The starting design is a helical minibinder of 91 residues that lies against a universal stress protein from Photobacterium, mainly along its second helix. All structures and effects on binding described here come from computational prediction, not laboratory measurement.

Target sequence: MKYKHVLLAVNFDANAEYLVMKAAQQARSHDALLSVIHIDPDFTELYEGVREFNPTAFDDSVHNESVREMAELLKEADYPIFKHIFYAGYVEDQIIKAIEEYDVDLLVFGHHESSWFHQLTMSSSEPLLRKMPCDLLFVRVEK

Starting design: SEKLIRAIKKAVERKGGIPSYLQRFIKLFFAFLVREVKDEPNWKEILIDISTTYFKNLKKMFKKRGMYTPEVKKNLKELKEEIKEKILNAN

In silico complex, binder last:
């Protein structure tokens, strides 16, 4: 039984390069496709008090920076990256959407009590664990 | 949304500081504002006023939610100073 498509979920923090290495190890050992996803969470409440800016233009600016940061993160990867995926919104829902859209059979993400993934999964129902749309690999990280 | 605020609160309780994803977002927001207003007269003064009000309100939100720890105070001060420097040094 070999994985065919590994998906790595990352934020652009100090753990990102380590997580790319771990996901690439998994994809290599299974001769799998490796894709990387970043989700920009909805932070609308943090700028509601600032008047007269274009929120669509701001969303585009955030997206463009995420594209740049992903390219920088992956520029020295020594395993081929099949897709760079950028979604926005509720993190768990967007990951489930990507798993279904791209036929992902292994999701890789960093885990710690304070990790971005744990902190940004905002559903008390924990849809990833409840639905289990594919196998999950929790990579231990320090922060 | 209350779910995002709960996630931030958990991060502060575990590490004592503002999560890096939130700091990144705030930096991106002010970088965007610089680009939007750089052609206005006195735009640096205007953005420094906006940033002062923004951080005052953010501090109030952290206090109201029981999240204003010494590390959050340090993070807010450092982040505000970094943004102010970027505004002053922008073209």

On binder helix 2, Phe25, Phe29 and Phe32 cover a hydrophobic surface that includes target Phe43, Leu46, Tyr47, Phe53 and Phe58. Binder Arg24 forms salt bridges with target Asp40 and Glu69 and a hydrogen bond to target Ser66. Each round makes substitutions in the best binder so far, called the template.

Round 1 changes Phe32 to Tyr and Thr53 to Val, and the predicted effect on affinity is detrimental. Tyr32 keeps target Ala57 and Phe58 but loses target Phe53 and Ser61, while position 53, on helix 3, makes no stable contact in either form. The added hydroxyl may disturb the ring's seating in this pose, though neither substitution is isolated.

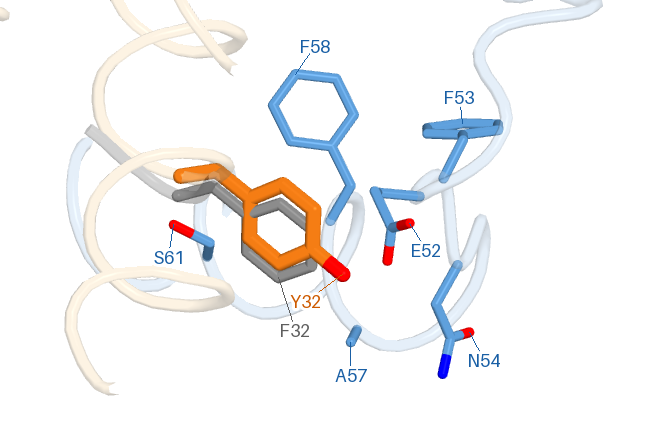
Phe32 to Tyr near target Phe53, Ala57 and Phe58, with the old side chain gray, the new one orange and target residues blue. Dashes in these pictures mark polar contacts in a single prediction; some don't hold up in repeat predictions, and the text doesn't count them.

For round 2, Phe29 to Val with Phe32 to Met, the computed verdict is strongly detrimental. The two rings had shared target Phe53 and Phe58, and without them the binder cannot be placed reliably. Smaller or more flexible side chains probably cover this aromatic surface poorly.

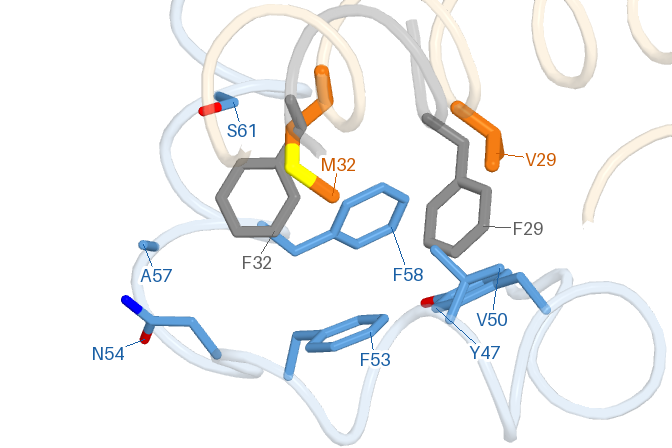
Phe29 to Val and Phe32 to Met beside target Tyr47, Phe53 and Phe58.

With Lys15 to Gln, Arg24 to Leu, Phe25 to Leu and Leu28 to Trp introduced in round 3, predicted affinity falls. Leu24 cannot form arginine's salt bridges, Leu25 retains only target Phe43, and Gln15, in a loop, keeps only target Ser114. The binder shifts, and Trp28 spreads over target Val62, Glu65 and Glu69, apparently without making up the loss.

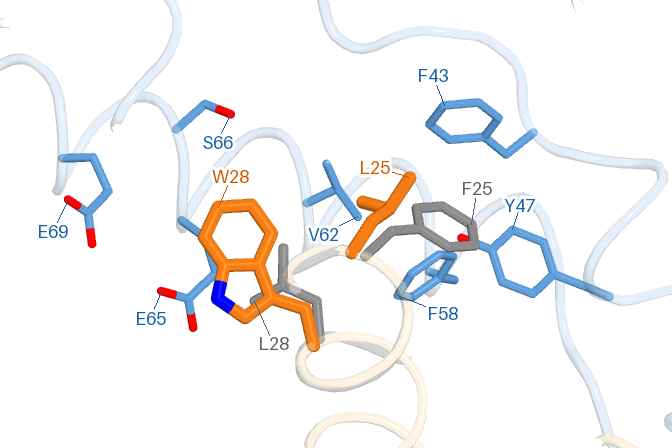
Phe25 to Leu and Leu28 to Trp with target Phe43, Val62 and Glu65.

The round 4 variant, carrying Leu4 to Ser, Lys15 to Gln, Arg24 to Asn and Phe32 to Asn, is modelled as a severely compromised binder. No dependable pose emerges. Leu4, on helix 1, had rested on target Phe43, so small polar residues replace two hydrophobic contacts and the charged anchor together.

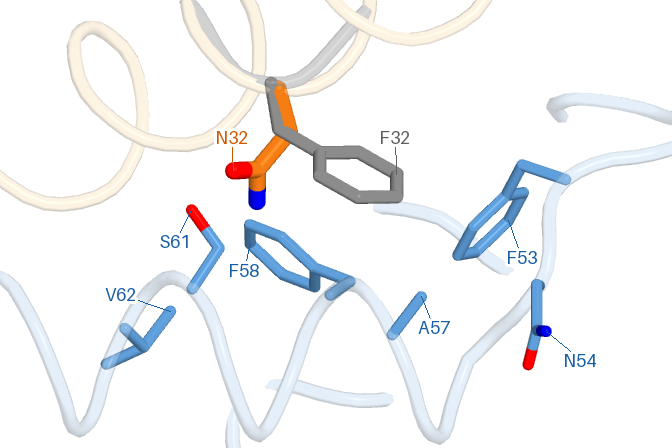
Phe32 to Asn, overlaid on the template's pose, near target Phe53 and Phe58.

All told, round 5's Ser1 to Leu, Leu4 to His, Ala7 to Arg and Phe29 to Trp are expected to weaken binding. Leu1 settles on target Glu45, His4 adds a hydrogen bond to the backbone of target Asp42, and Arg7 only grazes the target. However, Trp29 loses target Phe53 and binder Phe25 loses target Leu46, suggesting that the bulkier indole fits less well.

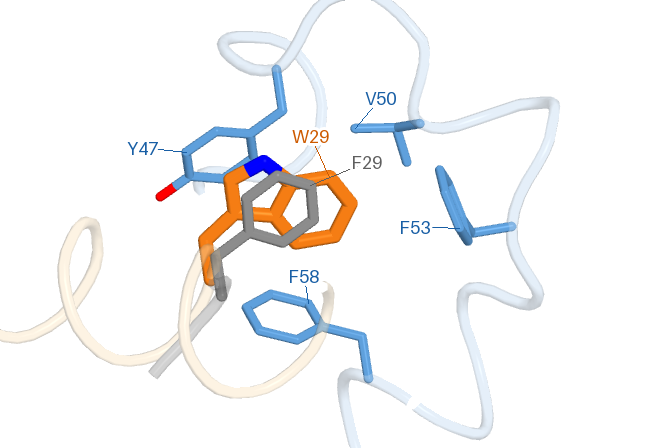
Phe29 to Trp among target Tyr47, Val50, Phe53 and Phe58.

Applied in round 6, Ser1 to Tyr, Arg14 to Tyr, Tyr21 to Leu and Phe32 to Gln are predicted to be highly detrimental. In the template, Arg14 pairs with target Glu113 and Tyr21 lies against target Phe43, Trp116 and Leu120. Removing that charge and two helix 2 rings may explain why the binder's placement becomes uncertain.

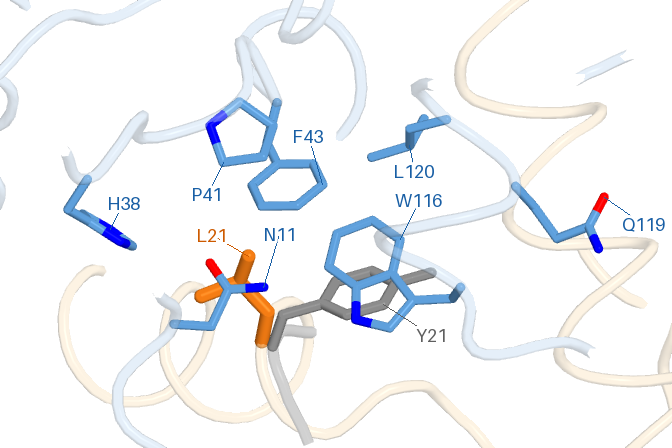
Tyr21 to Leu near target Phe43, Trp116 and Leu120.

Round 7 changes Lys3 to Trp and Phe32 to Ser, with a sharply detrimental effect on computed affinity. Lys3 had merely brushed target Ser123, so the missing ring at 32 is the likelier cause, although there is no trustworthy pose to confirm it.

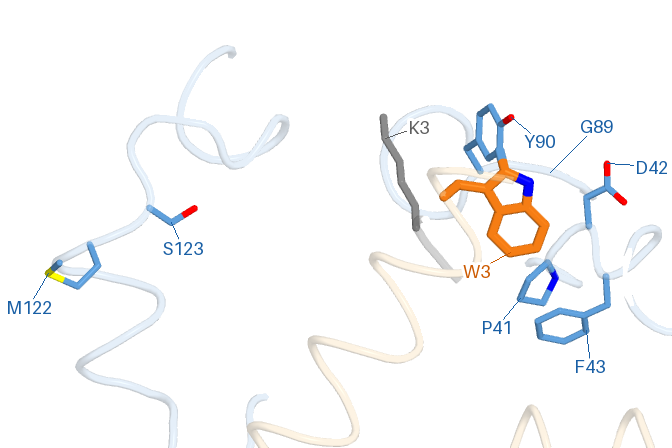
Lys3 to Trp near target Met122 and Ser123.

For round 8, Lys3 to Ser, Lys15 to Ala, Leu22 to Trp and Phe32 to Leu, the predicted verdict is little change, and the template stays. The binder sits differently: Ser3 and Ala15 make no lasting contact, and position 22 trades target Leu46 for target Pro41. Leu32 still meets target Phe58 and Ser61, so an aliphatic side chain seems tolerable in this arrangement.

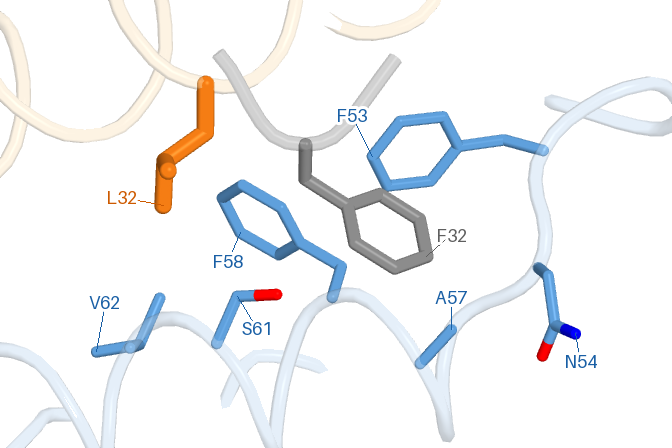
Phe32 to Leu beside target Phe58 and Ser61.

With Arg24 to Leu and Leu58 to Met introduced in round 9, modelled affinity drops steeply. Leu58, on helix 3, had only skimmed target Leu46, which points to the loss of arginine's polar contacts. Yet the pose is unresolved here, whereas round 3 retained one with Leu24, so the accompanying substitutions appear to matter.

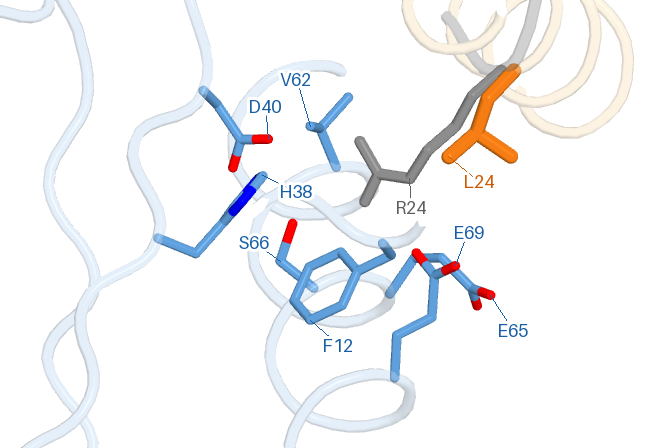
Arg24 to Leu, overlaid on the template's pose, near target Asp40, Ser66 and Glu69.

The round 10 variant, Leu22 to Trp with Arg24 to Tyr, behaves in prediction as a much poorer binder. It finds no convincing position on the target. Since Trp22 was tolerated in round 8, the likelier problem is that neutral tyrosine cannot replace the salt bridges to target Asp40 and Glu69.

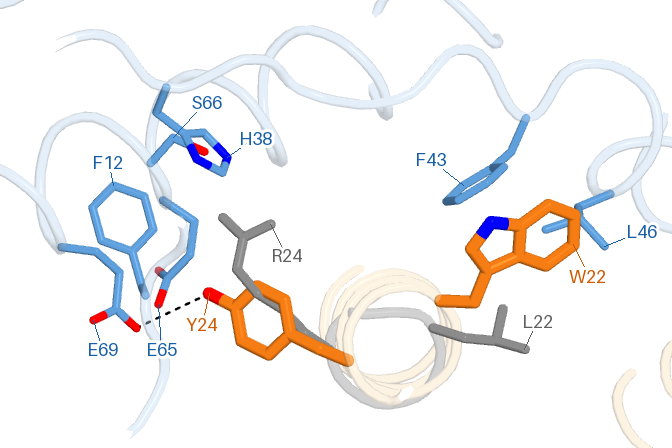
Leu22 to Trp and Arg24 to Tyr with target Leu46, Ser66 and Glu69.

Taken together, Ala7 to Tyr and Phe29 to Ile in round 11 give far weaker predicted binding. Ala7 had lightly touched target Gln119 and Leu120, and the new pose is indeterminate. Tyrosine might crowd that edge, or branched isoleucine might fail to span target Tyr47, Val50, Phe53 and Phe58 as phenylalanine did.

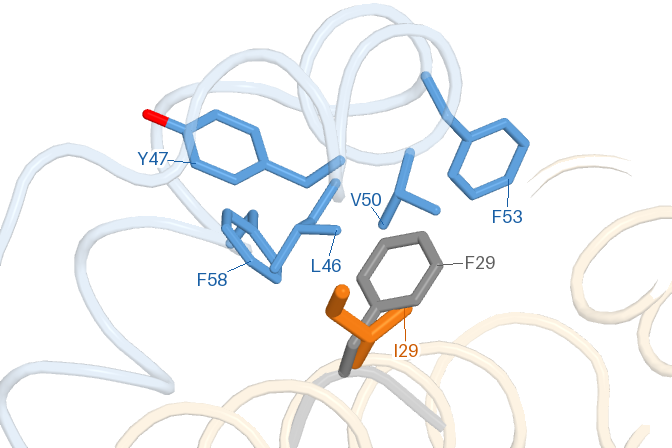
Phe29 to Ile among target Tyr47, Val50, Phe53 and Phe58.

Applied in round 12, Arg24 to Asn and Phe25 to Tyr are predicted to harm binding greatly. No reliable complex results. Asparagine is short and uncharged, probably a poor partner for the target's acidic pair, and any effect of the new hydroxyl near target Phe43 cannot be separated from that loss.

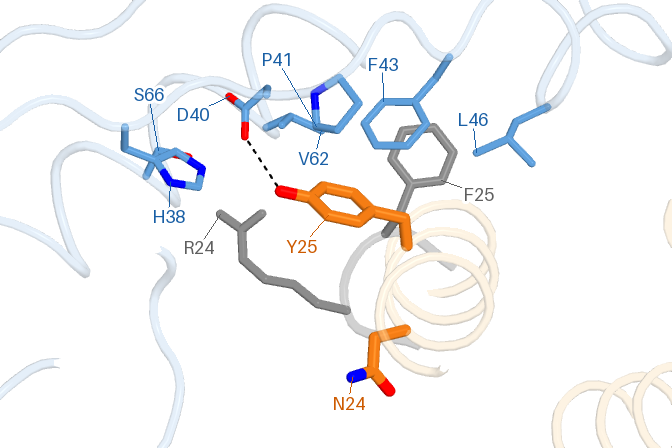
Arg24 to Asn and Phe25 to Tyr near target Asp40, Phe43 and Leu46.

Round 13 changes Phe32 to Tyr and Met61 to Tyr, and the expected effect on affinity is strongly beneficial, making this variant the template. Met61 had no stable contact, whereas Tyr61 lies against target Phe43, Glu45 and Leu46. The pose shifts and more of helix 3 engages: binder Thr53 meets target Val50, Tyr54 packs against target Leu46, and Asn57 hydrogen-bonds to that leucine's backbone. Some contacts lapse, including binder Leu4 with target Phe43, while Tyr32 keeps phenylalanine's partners. Because Tyr32 also appeared in the unfavorable round 1, the broad ring at 61 is the more plausible source of the gain, though it is not tested alone.

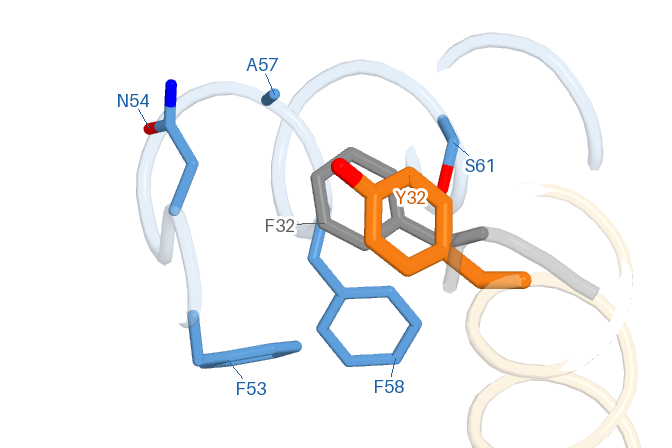
Phe32 to Tyr beside target Phe53, Ala57, Phe58 and Ser61.

For round 14, Ser20 to Ala, Tyr21 to Phe, Phe25 to Val and Asn57 to Asp, the computed verdict is heavily detrimental. As the binder shifts, Phe21 gains contacts, but Ala20 loses the hydrogen bond to target Asp13 and Val25 no longer reaches target Leu46 or Phe58. Asp57 gives up hydrogen bonds to the backbone of target Leu46 and Glu48, plausibly because it lacks asparagine's amide donor.

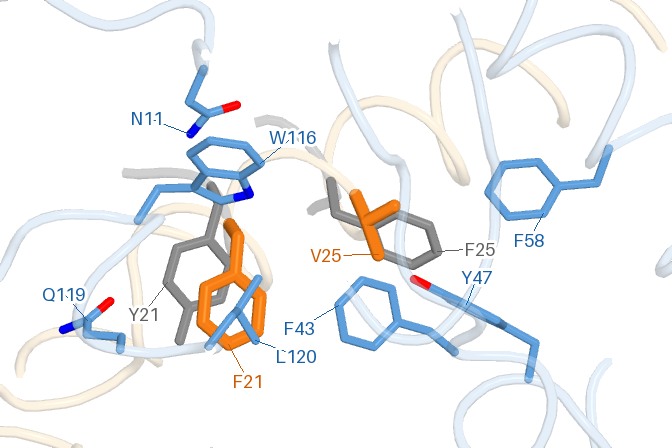
Tyr21 to Phe and Phe25 to Val with target Phe43, Tyr47 and Trp116.

With Ala7 to Lys and Thr53 to Val introduced in round 15, predicted affinity holds about steady, and neither is kept. Position 7 stays out of regular contact, and valine, similar in shape to threonine, meets target Val50 just as before.

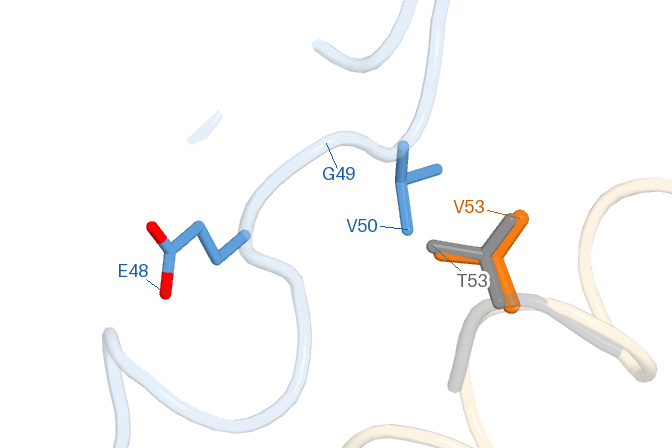
Thr53 to Val near target Glu48, Gly49 and Val50.

The round 16 variant, with Leu22 to Ile, Phe25 to His, Glu71 to Asp and Leu88 to Glu, is modelled as an improved binder and becomes the template. Ile22 keeps leucine's contact with target Phe43. His25 loses target Leu46 but retains its aromatic neighbors and adds a hydrogen bond to target Tyr47. Binder Leu28 also gains target Phe58, and Thr53 gains target Gly49. Positions 71 and 88, on helix 4, have no steady contact either way, so histidine's polar ring is an attractive but unproven explanation.

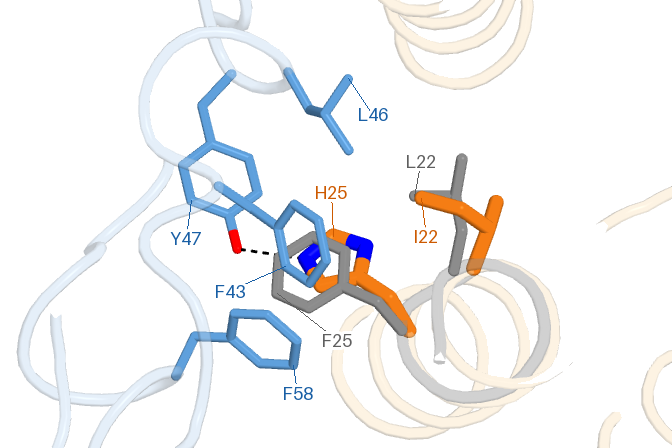
Leu22 to Ile and Phe25 to His among target Phe43, Leu46, Tyr47 and Phe58.

The best design overall carries the substitutions of rounds 13 and 16 and is predicted to bind far better than the start.

Final design: SEKLIRAIKKAVERKGGIPSYIQRHIKLFFAYLVREVKDEPNWKEILIDISTTYFKNLKKYFKKRGMYTPDVKKNLKELKEEIKEKIENAN

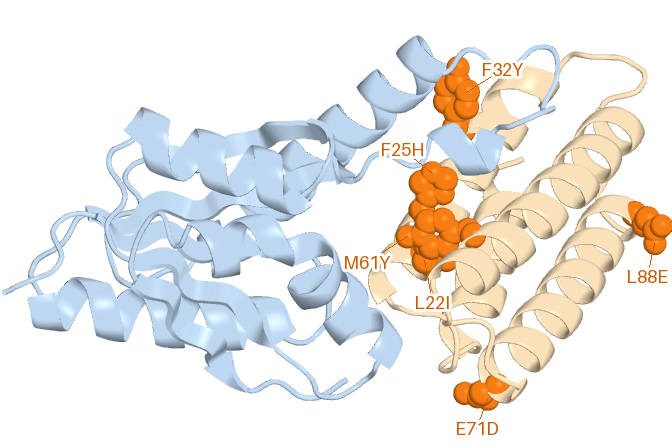
The final complex, with the target pale blue, the binder pale orange and side chains that differ from the start as orange spheres.

Against this target, the predictions favor a binder that covers the hydrophobic surface with two helices and places positive charges beside the acidic residues around it. On helix 2, they favor arginine at 24 for target Asp40 and Glu69, a ring at 25 (perhaps best one that can hydrogen-bond to target Tyr47), phenylalanine at 29, and phenylalanine or tyrosine at 32 over target Phe53 and Phe58. On helix 3, they favor tyrosine at 61 against target Phe43 and Leu46 and an amide at 57 for the target backbone, flanked in the final model by salt bridges from Lys60 to target Glu48 and from Lys64 and Arg65 to target Glu45. Although every substitution was tried in combination, the predictions argue against removing the charge at 24, using aliphatic residues at 25 or 29, enlarging 29 to tryptophan, or placing serine, asparagine or glutamine at 32.